Researcher: The target is a post-transcriptional regulator from Vagococcus, possibly just one domain of it: MREEFNWREKLKLNRKVKQKCKSFHENGYKTVKETDLWGYLLDYRWPRLESLTINEKIKDISVVTFNEFFDYQRIKAQTKAPNLFDWENMEDLL

The starting binder is a 113-residue nanobody, numbered sequentially along its chain: DVQLVESGGGLVQPGGSLRLSCAASESISSFYLMAWYRQGPGEQRELVAVISSEEDTWYADSVKGRFTISRDNAKNMVYLLMSNLRPEDTAVYYCNRGDKDPWGQGTQVTVSS

Co-folded model of the target and the binder:
């Protein structure tokens, strides 16, 4: 089945995500979660790189820096937190 | 490191059922994948079932329709409900996060008439 093959690939990728997460923890960033790292890869990083193979994705995880990940997490928090102009209220004005 | 402790194995007749449990020392809500593996006598360890943090599941062909993996983030537990057990399901069963992490002791499942 296609999904069985996809899950085996997902397991390979997850080994790298776990290693990266552990590396961040060892460098003092102890609150980093695997689920946040996966969100970063799936929702932000890989869509912007287009057409990566499984091996390219494995390689890519190893070169993710904390600064890249943190910048994403900061941007994500800003888009969800209230600010001076609530974006839902801005939609009403448009 | 996270400690995972397996339990719930035992001796059961063919066609019987067992529920395996995996207790975690840390919150599993941060873990993307949780998995069950098994190792039969003289065999390599094989992947049996996987569950994601969104509760999407995968099963090996040999156990589809008979085994159900679940996770309870509130209790820090992962389960494997095994039904219609066969002699070929005899193995030590291990809970794991889907890679080469240190393995626990596992829990023995023996299916014999």
């Amino acid at each position: 089945m296609r999904e069985e093959f996809n899950w085996r690939e997902k397991l390979k990728l997850n080994r790298k995500v776990k290693q990266k997460c552990k590396s961040f923890h060892e460098n003092g960033y102890k609150t980093v979660k695997e689920t946040d790292l996966w969100g970063y890869l799936l929702d932000y990083r890989w869509p912007r790189l287009e057409s990566l193979t499984i091996n390219e994705k494995i390689k890519d995880i190893s070169v993710v820096t904390f600064n890249e990940f943190f910048d994403y997490q900061r941007i994500k928090a800003q888009t969800k937190a209230p600010n001076l102009f609530d974006w839902e209220n801005m939609e009403d004005l448009l | 490191d996270v400690q995972l402790v397996e339990s719930g194995g035992g001796l059961v007749q063919p066609g019987g059922s067992l529920r395996l449990s995996c207790a975690a020392s840390e919150s599993i809500s941060s873990f993307y994948l949780m998995a069950w593996y098994r190792q039969g006598p003289g065999e390599q360890r094989e992947l049996v079932a996987v569950i994601s943090s969104e509760e999407d599941t995968w099963y090996a062909d040999s156990v589809k329709g008979r085994f159900t993996i679940s996770r309870d983030n509130a209790k820090n537990m992962v389960y494997l409900l095994m039904s219609n057990l066969r002699p070929e399901d005899t193995a030590v069963y291990y809970c794991n996060r889907g890679d080469k992490d240190p393995w626990g002791q596992g829990t023995q499942v023996t299916v014999s008439s």

Where does it sit?

Modeller: On a mostly helical surface. Binder L33 in CDR1 rests against target W7, L11 and N14. Binder V50, D56 and W58 in CDR2 also meet W7, and framework L47 meets L11. Binder S30 and Y32 lie by target K33, E34, T35 and W38, while binder R97 in CDR3 reaches target K18 and E34. All the structures and outcomes here are computed, and none is measured.

Researcher: Does L33Y disrupt the binder's association with the target?

Modeller: Yes, severely, according to the prediction. The leucine nestles against target W7, L11 and N14, whereas the tyrosine candidate has no dependable placement. A rigid ring with a hydroxyl may fit poorly between those helical side chains. The starting sequence remains the working design.

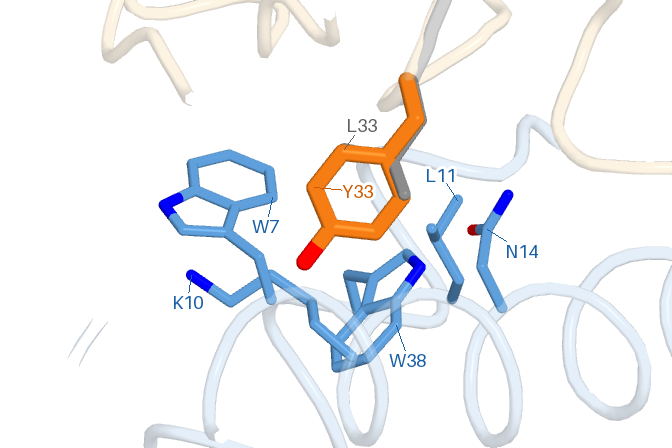
L33Y overlaid on the earlier pose near target W7, L11 and N14, with the old side chain gray, the new one orange and target residues blue. The close-ups each come from a single predicted structure, whose polar contacts are dashed; the description keeps to bonds found in a majority of the models.

Researcher: Which direction does the affinity move with G98P?

Modeller: Upward, in the prediction. Glycine at this CDR3 position only grazes target L11, R15 and K18. Proline packs against L11 and makes a backbone hydrogen bond to K18, and binder D99 gains a salt bridge with target R15. The ring probably supplies nonpolar surface while holding the loop in a useful shape. G98P joins the working design.

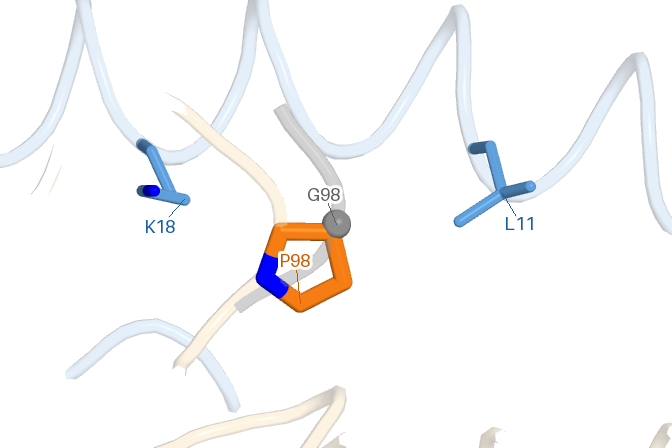
G98P with target L11 and K18.

Researcher: What happens to binding if we go with L33F?

Modeller: It is predicted to get much weaker. The leucine's contacts with target W7, L11 and N14 give way to an uncertain pose. Phenylalanine has no hydroxyl yet fares like tyrosine, which points to size or shape as the trouble. L33 stays.

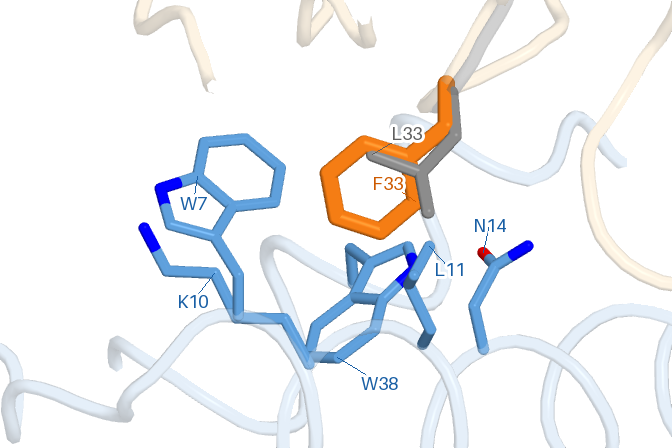
L33F among target W7, K10, L11, N14 and W38.

Researcher: Would P98A make the binder better?

Modeller: Probably not; it looks far worse in the model. Proline's contacts with target L11 and K18 vanish as the binder settles elsewhere, with alanine against target D71 and I75 and making a backbone hydrogen bond to R74. Even glycine keeps the original site, so perhaps alanine offers neither its flexibility nor proline's bracing. P98 stays.

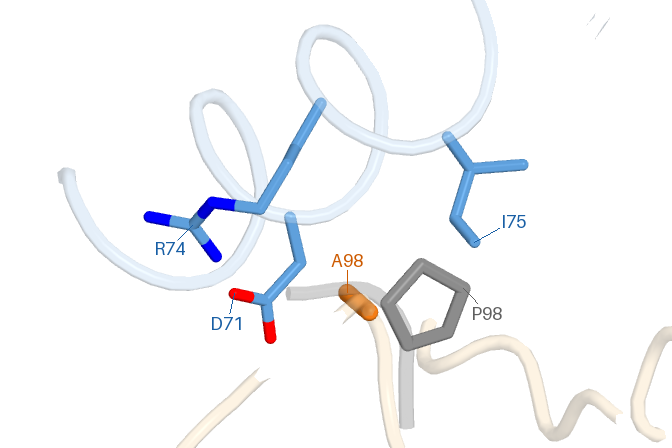
P98A with target D71, R74 and I75, the old binder overlaid on the candidate's pose.

Researcher: Is Y32E an upgrade over the working design?

Modeller: No, it's a large predicted downgrade. This CDR1 tyrosine lies against target N14 and W38 and has a backbone hydrogen bond to E34. With glutamate the binder docks differently, and the position has no lasting contact. Losing the ring and bringing negative charge near E34 could both matter.

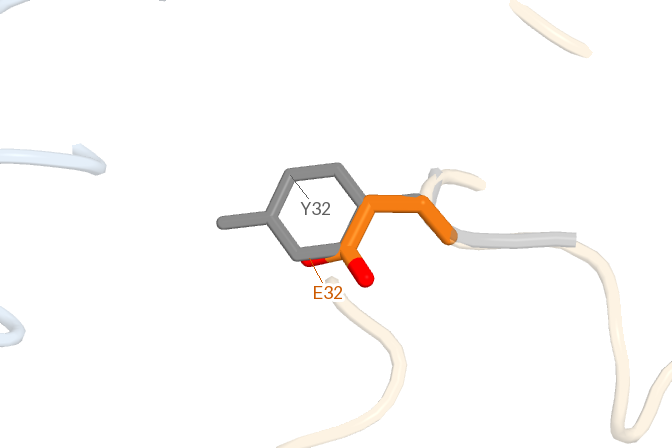
Y32E, with no target residue near enough to draw.

Researcher: With Y32D, what outcome for binding would you anticipate?

Modeller: A steep decline is predicted. Again the pose changes, and aspartate replaces none of the tyrosine's contacts with target N14, W38 and E34. Shortening the acid doesn't help, probably because neither acid can cover a tryptophan as an aromatic ring can. The working design keeps Y32.

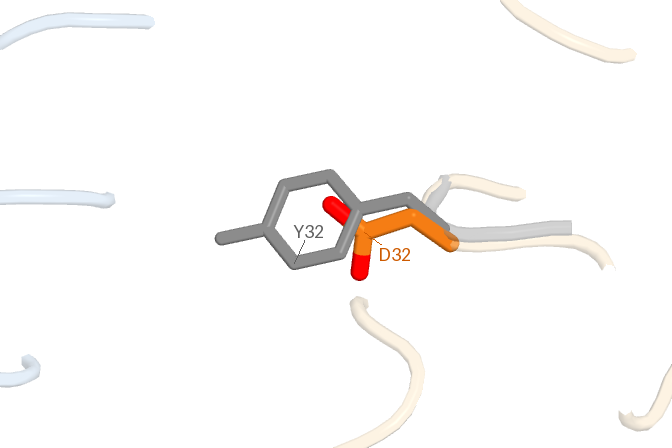
Y32D, with no target residue within drawing range.

Researcher: Does D56S disrupt the association?

Modeller: Yes, the model has it badly disrupted. The CDR2 aspartate leans on target W7, which serine hardly reaches. The pose shifts, and over in CDR3, binder D101 loses a salt bridge with target K18. The cost may therefore come from how the whole binder sits, beyond that one local contact. D56 stays.

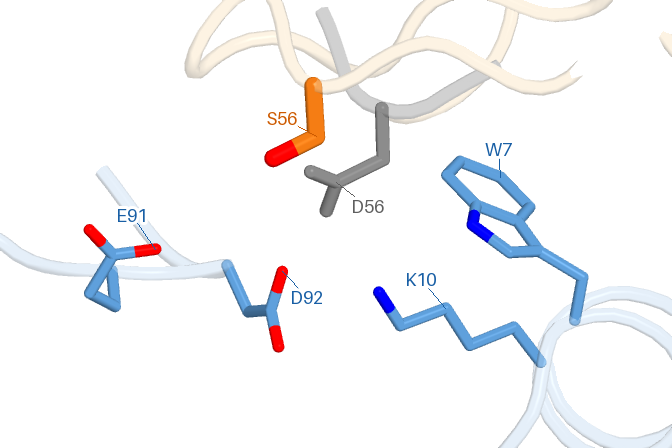
D56S with target W7, K10, E91 and D92.

Researcher: Which way does the affinity move with S29F?

Modeller: Sharply downward, by prediction. This CDR1 serine only brushes target T35, and with phenylalanine the binder cannot be placed reliably. So light a contact doesn't explain the drop, though a bulky ring might disturb the loop. The swap is dropped.

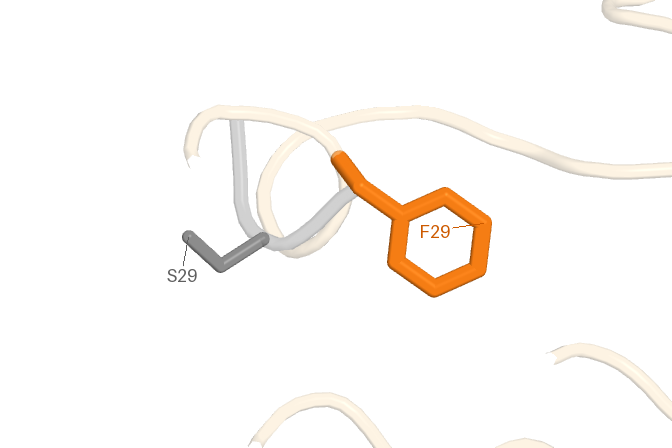
S29F overlaid on the earlier pose, with no target residue close enough to show.

Researcher: What happens to binding with Y32S?

Modeller: It gets much weaker in the prediction. The tyrosine covers target N14 and W38, but the serine candidate yields no trustworthy pose. Serine is neutral and keeps a hydroxyl, so negative charge is unlikely to be the whole problem with the acids. The missing ring is the common thread.

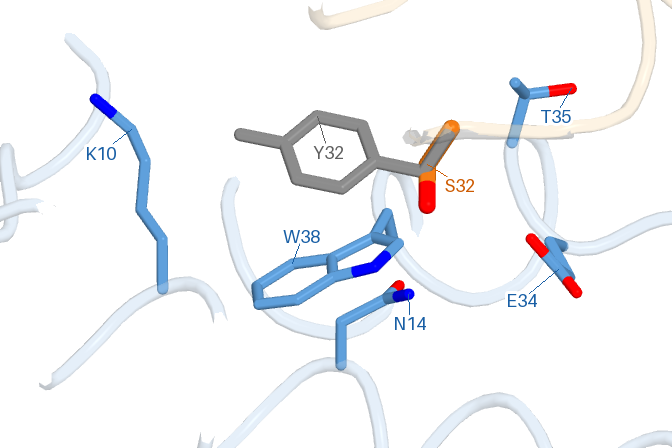
Y32S overlaid on the earlier pose by target K10, N14, E34, T35 and W38.

Researcher: Would Y32R make the binder better?

Modeller: Probably not; predicted binding is far worse. Arginine could in principle stack on target W38 or pair with E34, yet no convincing pose emerges to replace the tyrosine's contacts. Length and positive charge seem no substitute for its ring. The working design still carries G98P alone.

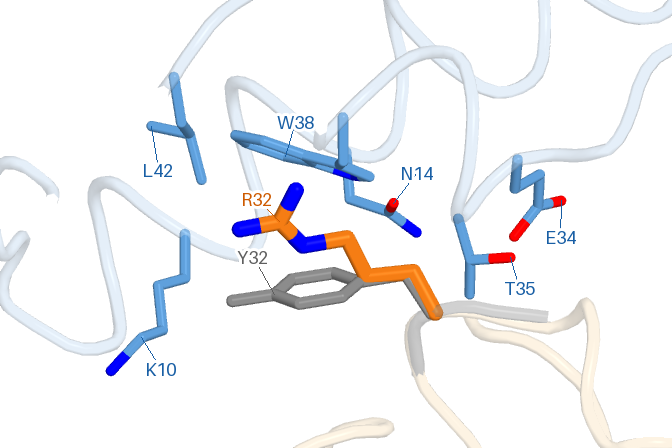
Y32R overlaid on the earlier pose near target N14, E34, W38 and L42.

Researcher: Is S30W an upgrade for binding?

Modeller: Yes, it's a predicted upgrade. The CDR1 serine touches target K33 and makes backbone-to-backbone hydrogen bonds with E34 and T35. Tryptophan keeps all that and spreads over target T31 and V32 too. Binder S29 gains a backbone hydrogen bond to T35, although binder D56 comes off target W7. The broad indole probably helps by covering surface that serine cannot reach. The working design is now S30W+G98P.

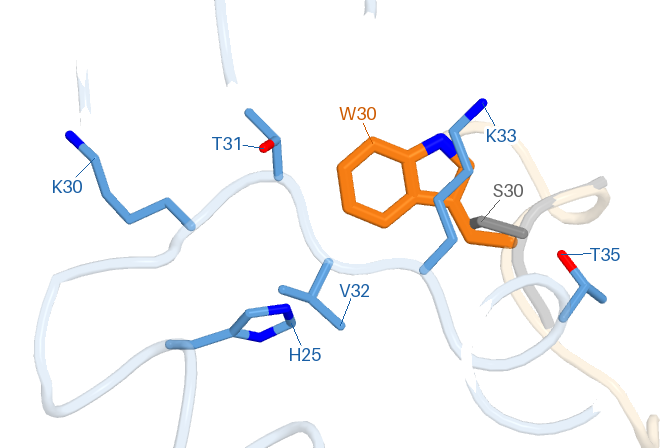
S30W with target H25, T31, V32, K33 and T35.

Researcher: What would you anticipate from E54R?

Modeller: A large decline in modelled binding. The CDR2 glutamate forms a salt bridge with target R2. Arginine instead pairs with target D43 and lies against L42, while binder Y32 loses target N14 and binder T57 loses its backbone hydrogen bond to target W7. The new charge pair apparently doesn't repay those losses, so E54 stays.

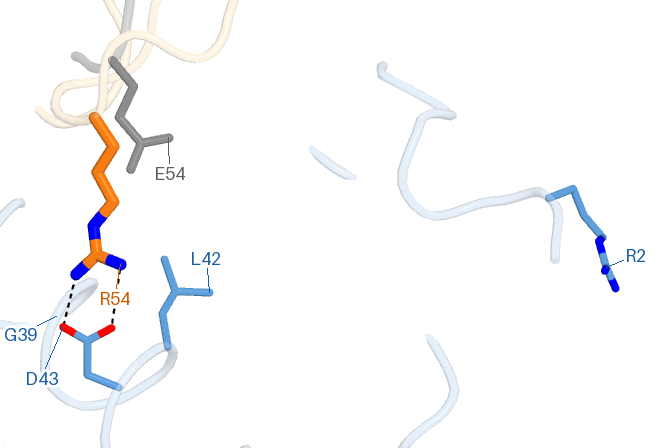
E54R with target R2, G39, L42 and D43.

Researcher: Does F31M disrupt the association?

Modeller: Yes, it is predicted to be weaker. Both side chains at this CDR1 position only skim target E34 and T35, but the pose shifts. Binder W30 picks up target H25 and E34 and gives up T31. Binder S29 loses its hydrogen bond to target T35, and binder Y32 loses target N14. Position 31 seems to act through its neighbours. The swap is left out.

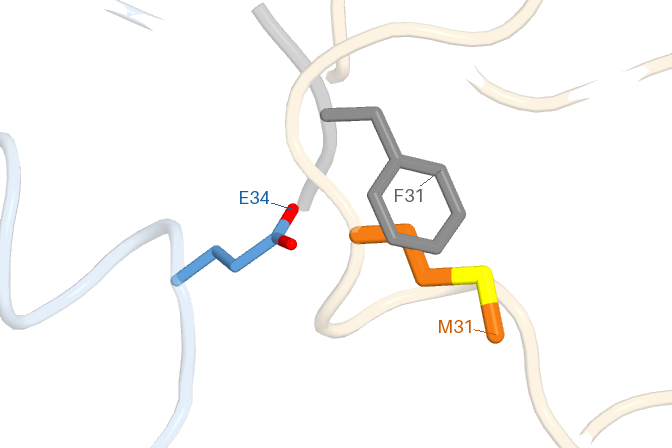
F31M beside target E34.

Researcher: Which direction does the affinity take with F31L?

Modeller: Far downward, as predicted. Phenylalanine has little to do with target E34 and T35, yet leucine leaves the binder without a credible pose. The direct contacts don't account for this, and the working design is unchanged.

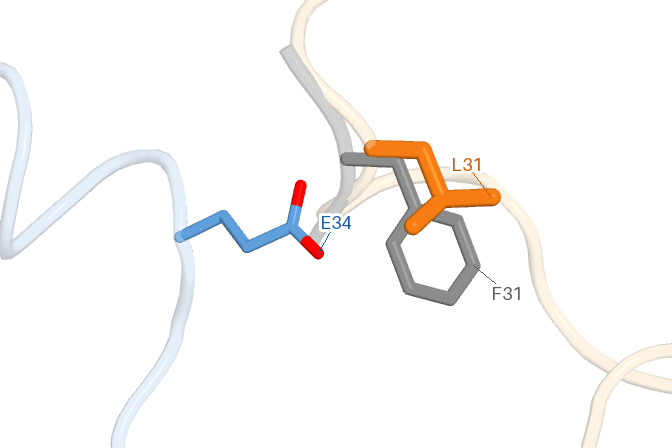
F31L next to target E34.

Researcher: What happens to binding if we go with F31I?

Modeller: It improves, in the prediction. Isoleucine also just skims target E34 and T35. The surrounding gains and losses match those with methionine, including binder W30 reaching target H25 and E34, except that binder Y32 now also gains target K10. Isoleucine branches closer to the backbone than the others, which might set the loop more favourably, but that is an inference. The working design becomes S30W+F31I+G98P.

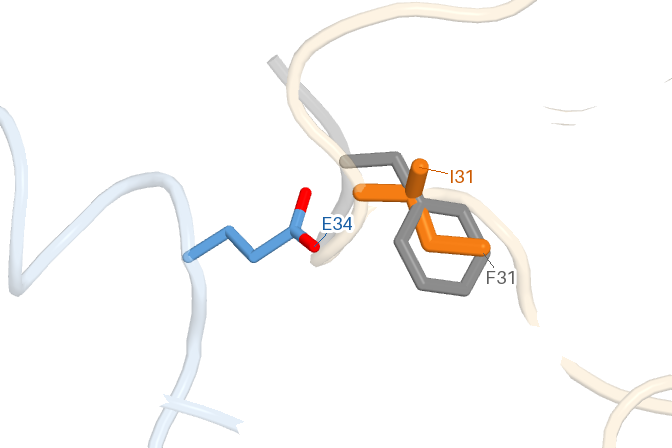
F31I alongside target E34.

Researcher: Would L33Q make the binder better?

Modeller: Probably not; the computed result is far worse. Leucine now contacts target W7 and N14, and with glutamine the placement is unreliable. Glutamine is near leucine in size but polar. Taken with the aromatic swaps, this suggests the spot needs both modest bulk and a nonpolar surface. L33 stays.

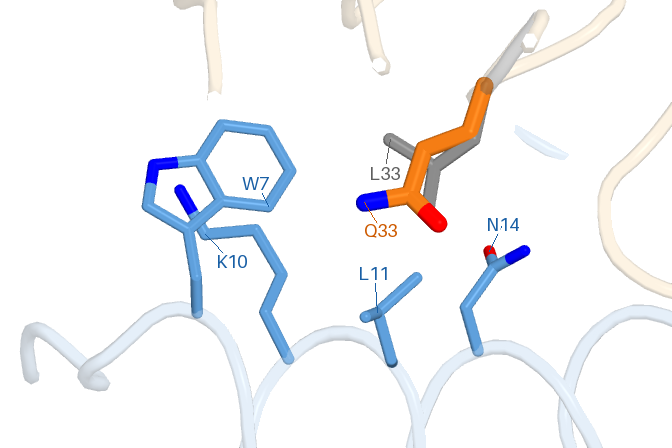
L33Q overlaid on the earlier pose by target W7, K10, L11 and N14.

Researcher: Is R97I an upgrade over the working design?

Modeller: No, it's a major downgrade in predicted binding. The CDR3 arginine lies along target K18 and forms a salt bridge with E34. Isoleucine keeps the K18 contact but cannot make the bridge. Binder W30 also loses its packing against target H25 and E34, and binder Y32 loses target K10. The bridge plausibly steadies the CDR1 contacts, outweighing any repulsion from K18. R97 stays.

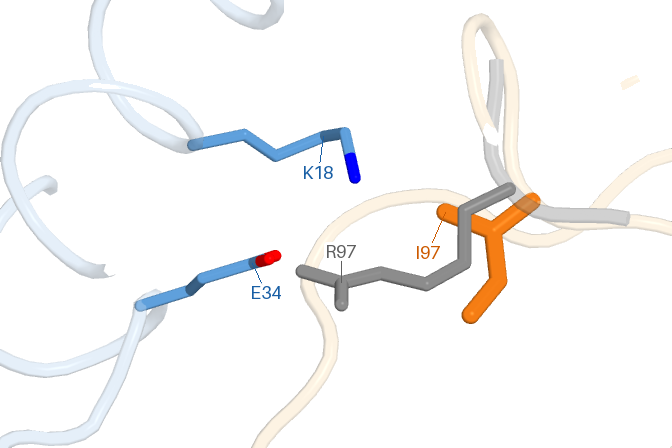
R97I with target K18 and E34.

Researcher: What would you anticipate from Y32E in the present working design?

Modeller: A sharp predicted decline, as before. Tyrosine now lies against target K10 and W38, keeping its backbone hydrogen bond to E34. Glutamate might have paired with K10, but the binder adopts another pose and the position holds no stable contact. The neighbouring swaps don't appear to make the ring dispensable, so Y32 stays.

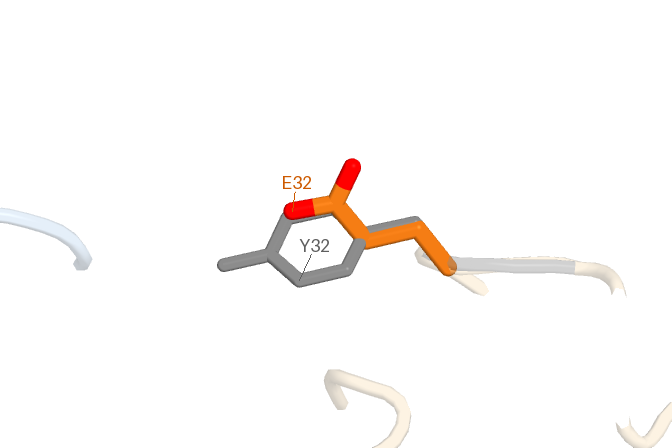
Y32E in the S30W+F31I+G98P background, with no target residue near enough to draw.

Researcher: Which design comes out best overall?

Modeller: S30W+F31I+G98P, predicted to bind far better than the start and with a confidently modelled interface. Its sequence is: DVQLVESGGGLVQPGGSLRLSCAASESISWIYLMAWYRQGPGEQRELVAVISSEEDTWYADSVKGRFTISRDNAKNMVYLLMSNLRPEDTAVYYCNRPDKDPWGQGTQVTVSS

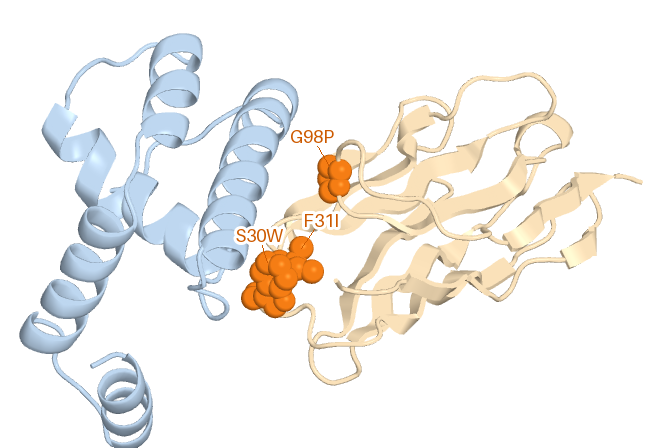
The whole final complex, with the target pale blue, the binder pale orange and side chains that differ from the start as orange spheres.

Researcher: What does this target want from a binder?

Modeller: The predictions favour shaped nonpolar contacts with well-placed charges around them. In CDR1 that means a broad tryptophan at 30 against target C21, H25, K33 and E34, with backbone bonds to E34 and T35. It also means isoleucine at 31, tyrosine at 32 against target K10 and W38, and leucine at 33 against target W7 and N14.

In CDR2, they favour binder V50, T57 and W58 around target W7, and an acid at 54 facing target R2. In CDR3, proline at 98 meets target L11 and K18, while binder R97, D99 and D101 pair with target E34, R15 and K18 respectively.

They disfavour aromatics or glutamine at binder position 33, charged or small residues at 32, alanine at 98, reversing the charge at 54 and removing it at 97. Light contact is no licence to swap freely either: S29F, F31M, F31L and D56S all weaken predicted binding.